Researcher: How does a small helical binder grip a site that mixes greasy side chains with positive charges and exposed loop backbone? The target is an adenylyltransferase/cytidyltransferase family protein from the Parcubacteria group.

Target sequence: MVKKNLFPLVSLNFFTKNRDNLKKIVLVGGAFDIVHIGHVNHLKKAKSMGDTLVVHITSDKRVREKKGPGRPIFSVRQRALLVSSIRFVDYVFIYNGRHYDPQVIKKIRPDIIFFNREAYSGEIGEEVKKIEGFNGRVVVSREKKMNSTTKIVETIKNGNGETPHLETNHDKENFKN

Starting minibinder: MTIDELFDEAFELSEEASELDNPKAAEAVEAFSKAVMGSDGDSPEAYEKIIKELKAAIEEDKQ

This is the structural model for those sequences.
């Protein structure tokens, strides 16, 4: 009988104690604010590359710092629960930092760190290579564009991306000026 | 306290307790994960209980 993990939310120290049972780990990080199909496809691709998919959910504080006031739309509790409910995800942990910080990498010892294209840079690649004890590889998604929470919010605020109404045209007239 | 404030406190205590080598701490950490994933995930009372259990386990380890 295949044993299912009913409690995917774990502490970071869970991995220190359990790493040897997890086989090939793929590590993904992100905000995952307003989970959408782009997130699901990214996680599906990540799972296909290993035995165990581990997902970092960043803190509300860090999302606010990166995305500004009004973000995240969902609290870290809500975002963690949503991601934990996706069938491809084996474990979720919350961490106030980056999923490729040395202490995270040391505890998880991932075989693959999988980045979406928008989150990756050569600087990050060089930083990860310097992490003592990291013997995995970095993989960057080839998908050009996934839906984004920022675009979803913009679309909702603007209606289908159009503002033909004259009441908003006062703002447009000032903008053109 | 809001449920999100209770969650944040329980989470921080759970991270601290997870570093301990004692069975009550391990049990309390598991209870936190179960509460988040189960029907108690929206219950402030459940998080209040878990916070008490985590604090007790941490305090016992200091003795």
């Amino acid at each position: 009988m295949v044993k299912k993990n009913l409690f995917p939310l774990v502490s970071l120290n869970f991995f220190t104690k359990n790493r040897d049972n997890l086989k090939k780990i793929v590590l993904v990080g992100g905000a995952f604010d307003i989970v959408h199909i782009g997130h699901v496809n990214h996680l599906k691709k990540a799972k296909s590359m290993g035995d165990t998919l581990v997902v970092h959910i960043t803190s509300d504080k860090r999302v606010r710092e990166k995305k500004g006031p009004g973000r995240p739309i969902f609290s870290v509790r809500q975002r963690a629960l949503l991601v934990s409910s996706i069938r491809f995800v084996d474990y979720v942990f919350i961490y106030n930092g980056r999923h490729y910080d040395p202490q995270v990498i040391k505890k998880i010892r991932p075989d693959i760190i999988f980045f979406n294209r928008e989150a990756y840079s050569g600087e990050i690649g060089e930083e990860v290579k310097k992490i003592e004890g990291f013997n995995g590889r970095v993989v960057v998604s080839r998908e050009k564009k996934m839906n984004s929470t920022t675009k979803i919010v913009e679309t909702i605020k603007n209606g289908n991306g159009e503002t033909p109404h004259l009441e908003t045209n006062h703002d447009k007239e000032n903008f053109k000026n | 306290m809001t449920i999100d404030e209770l969650f944040d406190e329980a989470f921080e205590l759970s991270e601290e307790a997870s570093e301990l080598d004692n069975p009550k701490a391990a049990e309390a950490v598991e209870a936190f994960s179960k509460a988040v994933m189960g029907s108690d995930g929206d219950s402030p009372e459940a998080y209040e209980k878990i916070i008490k259990e985590l604090k007790a386990a941490i305090e016992e380890d200091k003795q």

Modeller: All structures and binding effects here are computed, not measured. The binder's first helix runs past target Arg77, Ile94 and Ser11, while its second meets target Phe7, Leu9 and Leu81. The best design so far is our template, and each candidate is built from it and compared with it.

Researcher: Take I3R/F7L/E19A. Binder Ile3 grazes target Arg77, binder Phe7 rests against target Val76, Arg77 and Ile94, and binder Glu19 meets target Asn13. How would this candidate fare?

Modeller: Likely worse than the template, with no reliable placement predicted. A new arginine might repel target Arg77, and leucine offers less surface than phenylalanine, but the swaps cannot be judged separately.

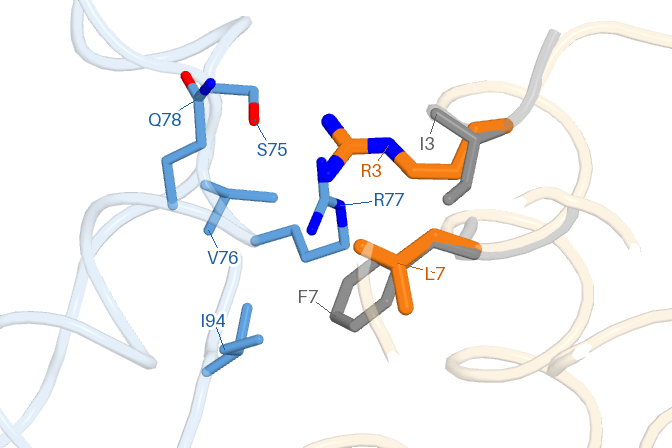
F7L and I3R near target Val76, Arg77 and Ile94, with old side chains gray, new ones orange and target residues blue. Each close-up shows one of several predicted models, with close polar atoms joined by dashes; the text follows the consensus of the predictions, so the two can differ.

Researcher: In F7E/S33F/D42W, binder Phe7 changes along with Ser33, which hydrogen-bonds to the backbone of target Leu9, and Asp42, which forms a salt bridge with target Arg77. Beneficial, detrimental or neutral?

Modeller: Detrimental, by prediction, and the binding geometry is uncertain. Putting charge on a greasy patch, removing a hydroxyl and giving up an ion pair are all plausible costs.

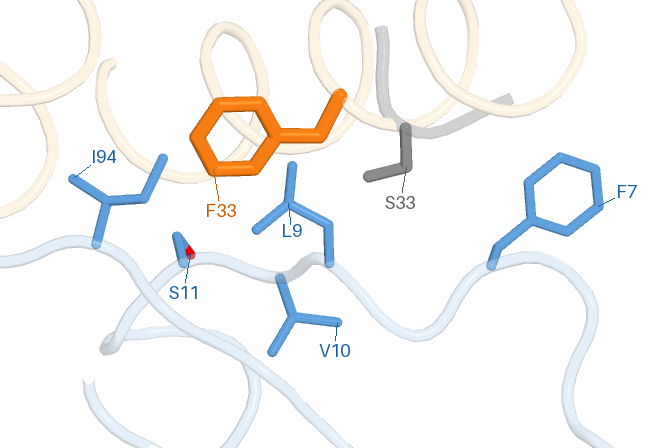
S33F beside target Leu9, Val10 and Ser11.

Researcher: With I3L/D8Q/S18N, binder Ile3 and Asp8 only brush target Arg77 and Val76, respectively, while binder Ser18 hydrogen-bonds to target Ser11 and, through backbone, Lys17. Stronger or weaker?

Modeller: Weaker, the prediction says, without a trustworthy arrangement. Asparagine may fit the serine's place poorly, though any of these swaps could be responsible.

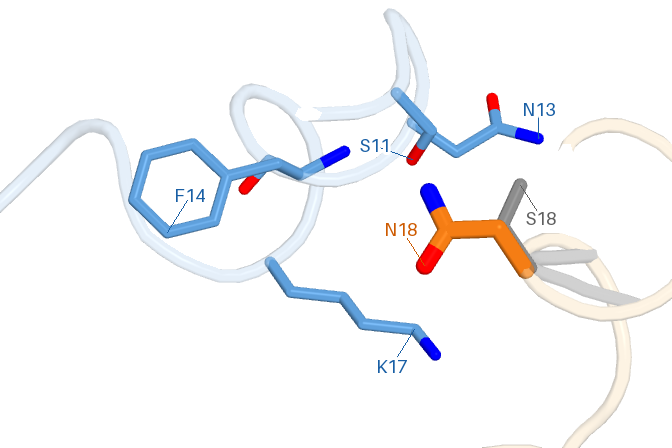
S18N near target Ser11, Asn13 and Lys17.

Researcher: S14V changes a serine on the binder's first helix that has no steady contact with the target. Is it an upgrade?

Modeller: Yes, a predicted upgrade, and it becomes the template. Val14 only skims target Ser11. Elsewhere, binder Asp4, Phe7 and Val36 settle against target Ser75, Leu9 and Leu81, respectively, while binder Gly41 loses its backbone hydrogen bond to target Arg77. Valine's extra nonpolar bulk may help seat the helices.

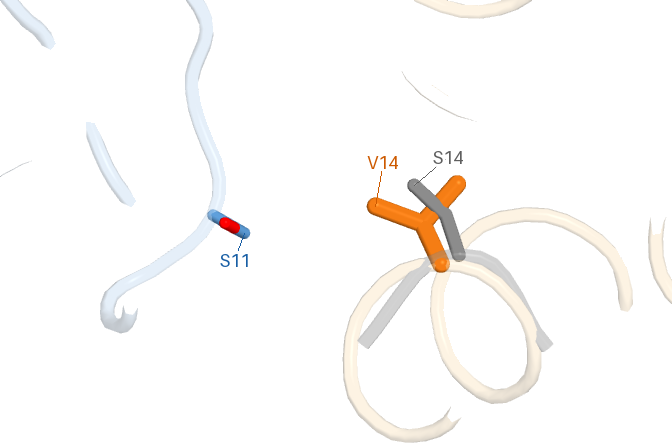
S14V beside target Ser11.

Researcher: Consider I3A/F7L/F11Y. Binder Ile3 now leans on target Arg77, binder Phe7 on target Leu9, Arg77 and Ile94, and binder Phe11 on target Ile94. Is it worth synthesizing for tighter binding?

Modeller: No, it is predicted to bind worse. Ala3 has no steady contact, and Leu7 touches target Val76 and Arg77 but misses Leu9 and Ile94. Tyr11 stays on target Ile94. Binder Glu15 and Val36 gain contacts, but Asp4 loses its hold on target Ser75 and Arg77. Smaller side chains may loosen this end of the helix, though no swap is isolated.

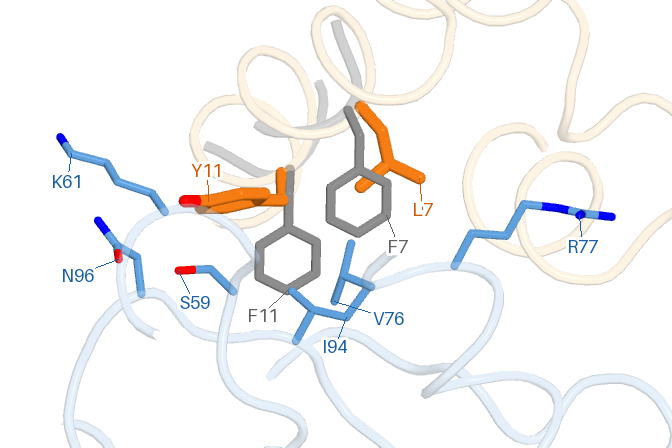
F7L and F11Y near target Val76, Arg77 and Ile94.

Researcher: S33W alone replaces the serine on the binder's second helix that hydrogen-bonds to target Leu9's backbone. A gain or a loss?

Modeller: A predicted loss. Trp33 spreads over target Leu9, Val10 and Ser11, but the hydrogen bond disappears. Binder Asp4, Phe7 and Met37 also lose packing against target Ser75, Leu9 and Ser84, respectively. A bulky ring here probably disturbs the surrounding fit.

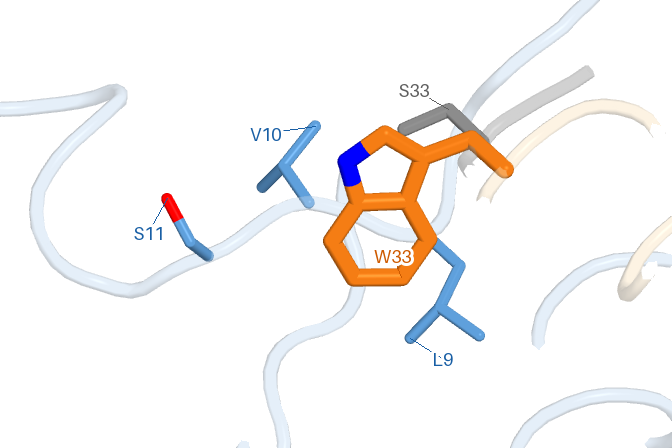
S33W beside target Leu9, Val10 and Ser11.

Researcher: F7W/F11I/V36I alters binder Phe7 and Phe11, which share target Ile94, and binder Val36, which touches target Leu81. How would it compare with the template?

Modeller: Likely far worse, and no dependable complex emerges. All the new residues are hydrophobic, so I infer that shape matters as well as greasiness, without knowing which swap is at fault.

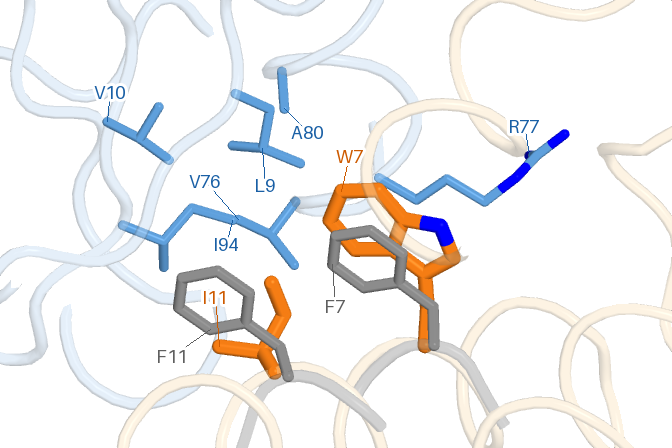
F7W and F11I near target Leu9, Arg77 and Ile94.

Researcher: S18V changes binder Ser18, which in this template has a backbone hydrogen bond to target Asn13. Which label fits?

Modeller: Detrimental, as modelled. Val18 keeps that bond and adds contact with target Ser11, while binder Met37 parts from target Phe7. A branched, nonpolar side chain may suit this polar stretch less well, but the contacts explain little.

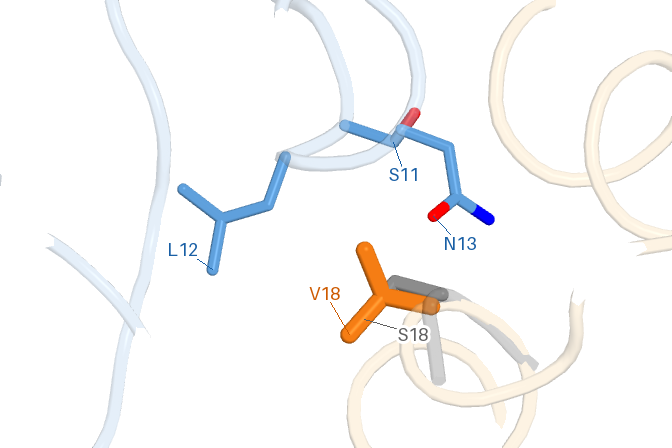
S18V beside target Ser11, Leu12 and Asn13.

Researcher: L20R sits in a binder loop, where the leucine just brushes target Lys17. Stronger or weaker?

Modeller: Neither, predicted about on par, so the template stays. Arg20 is equally peripheral, which probably explains the tolerance. Binder Glu19 loses a salt bridge with target Lys107 at no evident net cost.

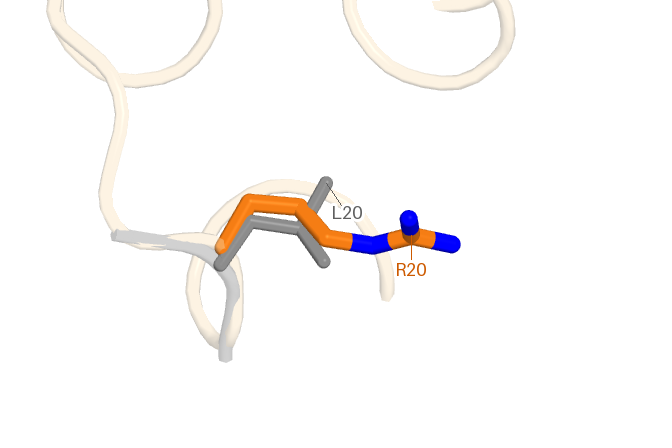
L20R, with no target residue close enough to be drawn.

Researcher: D4S replaces binder Asp4, which nestles against target Ser75, hydrogen-bonds to it and pairs with target Arg77. An upgrade?

Modeller: No, a large predicted downgrade, with no convincing docked position. Serine can hydrogen-bond, but it is shorter and uncharged. The likely lesson is that a carboxylate here anchors the helix by engaging both target residues.

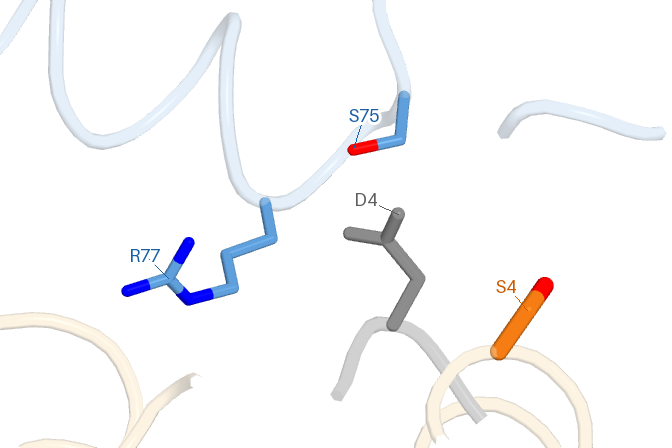
D4S near target Ser75 and Arg77.

Researcher: F11H changes the binder ring lying against target Ile94. Is that one worth making?

Modeller: Yes, it is predicted to bind far better and becomes the template. His11 keeps the contact with target Ile94. Binder Glu19 gains contact with target Asn13 and binder Ser33 a hydrogen bond to target Phe7's backbone, while binder Val36 leaves target Leu81. A smaller, more polar ring may fit better, though the contacts don't fully explain so large a gain.

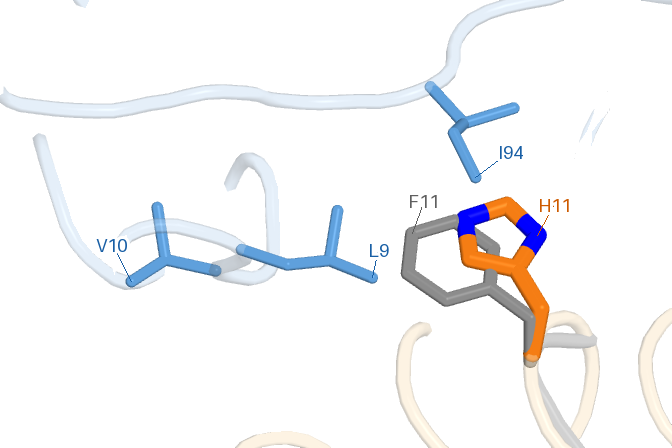
F11H near target Leu9, Val10 and Ile94.

Researcher: In I3T/E19Y/Y47L, binder Ile3 rests on target Arg77, binder Glu19 meets target Asn13, and Tyr47, on the binder's third helix, grazes target Arg77. Gain or loss?

Modeller: A large predicted loss, with the placement unresolved. Less nonpolar cover for target Arg77 could contribute, as could losing an acid near target Lys107.

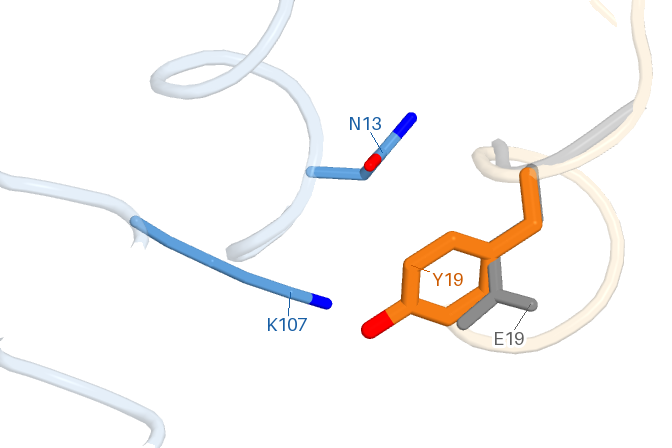
E19Y near target Asn13 and Lys107.

Researcher: Were the binder to carry just I3V, trimming that isoleucine against target Arg77, how would it fare?

Modeller: Likely on par with the template, which keeps Ile3. Val3 still lies against target Arg77, so the extra carbon seems dispensable.

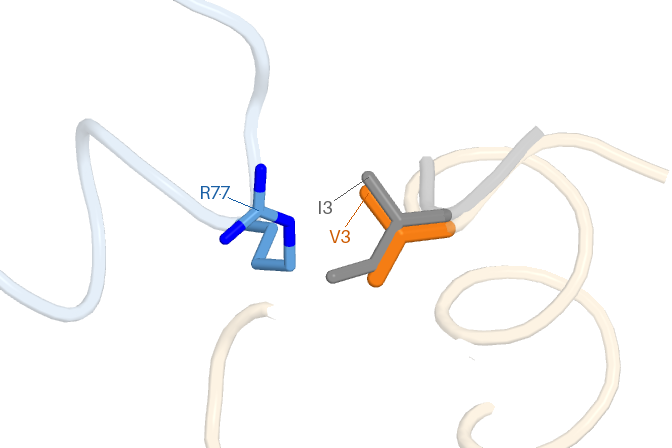
I3V beside target Arg77.

Researcher: I3V/A35M/G38E combines that same trim with swaps at binder Ala35, on the second helix, and Gly38, in the following loop. Neither of those steadily touches the target. Your label?

Modeller: Beneficial in the prediction, and all three swaps enter the template. Val3 stays on target Arg77, while Met35 and Glu38 make no steady contact. Binder Val36 regains target Leu81, and binder Asp42 closes against target Arg77 and Leu81. Binder Phe7 leaves target Val76, binder Ser18 loses its hydrogen bond to target Ser11, and binder Asp8 no longer sits close to the like-charged target Asp60. Since I3V alone looks neutral, the other swaps probably help, perhaps by shaping the loop, but I cannot divide the credit.

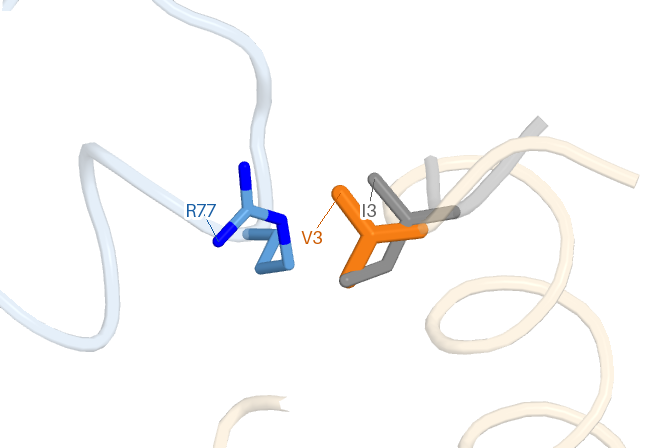
I3V, from I3V/A35M/G38E, beside target Arg77.

Researcher: Take K34Q/D42P/Y47W. Binder Lys34 lies against target Phe7, binder Asp42 touches target Leu81 and salt-bridges to Arg77, and binder Tyr47 leans on that arginine. Stronger or weaker?

Modeller: Much weaker by prediction, with no credible bound arrangement. Proline removes the charge and constrains the loop, making it a natural suspect, but the other swaps may matter too.

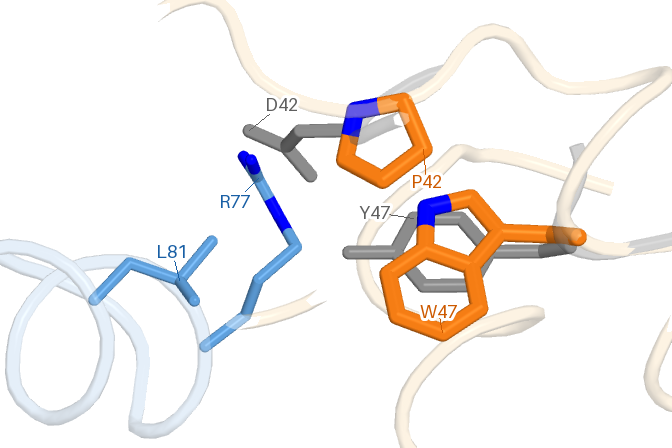
D42P and Y47W near target Arg77 and Leu81.

Researcher: H11N replaces the binder histidine resting on target Ile94. Is it an upgrade?

Modeller: No, a steep predicted downgrade. Asn11 scarcely reaches target Ile94, and binder Asp8 again sits near target Asp60, where the charges may repel. Polarity alone seems insufficient at position 11, and the ring's flat surface probably matters.

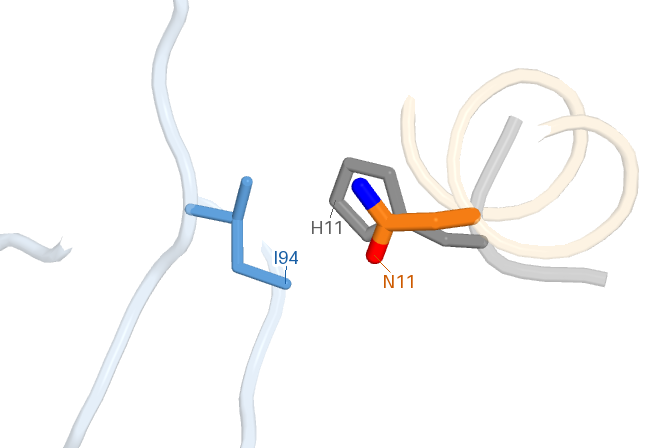
H11N beside target Ile94.

Researcher: Which design comes out best overall?

Modeller: The one carrying I3V/F11H/S14V/A35M/G38E. It is predicted to bind far better than the start, with a confidently modelled interface.

Final sequence: MTVDELFDEAHELVEEASELDNPKAAEAVEAFSKMVMESDGDSPEAYEKIIKELKAAIEEDKQ

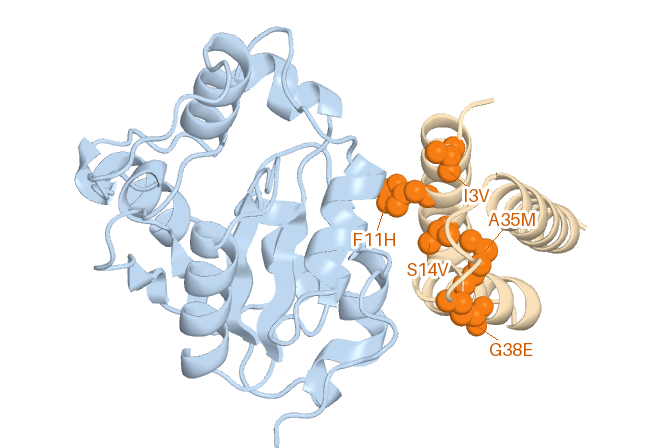
The whole final complex, with the target pale blue, the binder pale orange and side chains that differ from the start as orange spheres.

Researcher: So what does this target want from a binder?

Modeller: The predictions favor surrounding target Arg77 with acids at binder positions 4 and 42, and with packing from Phe7, Tyr47 and isoleucine or valine at position 3. The case for Asp4 is clearest, since the loss of Asp42 is never isolated. Against target Ile94, they favor a compact ring at binder position 11, with histidine ahead of phenylalanine and asparagine.

Along the target's loop, they favor valine at binder position 14 and small serines at 18 and 33, the latter bonding to target Leu9's backbone. Binder Phe32, Val36 and Met37 supply hydrophobic cover across target Phe7, Pro8, Leu9 and Leu81, and Met35 with Glu38 may help indirectly.

They argue against removing Asp4's charge, adding bulk at 33 or losing the ring at 11. Every candidate replacing binder Phe7 is also predicted to be worse, though always alongside other swaps.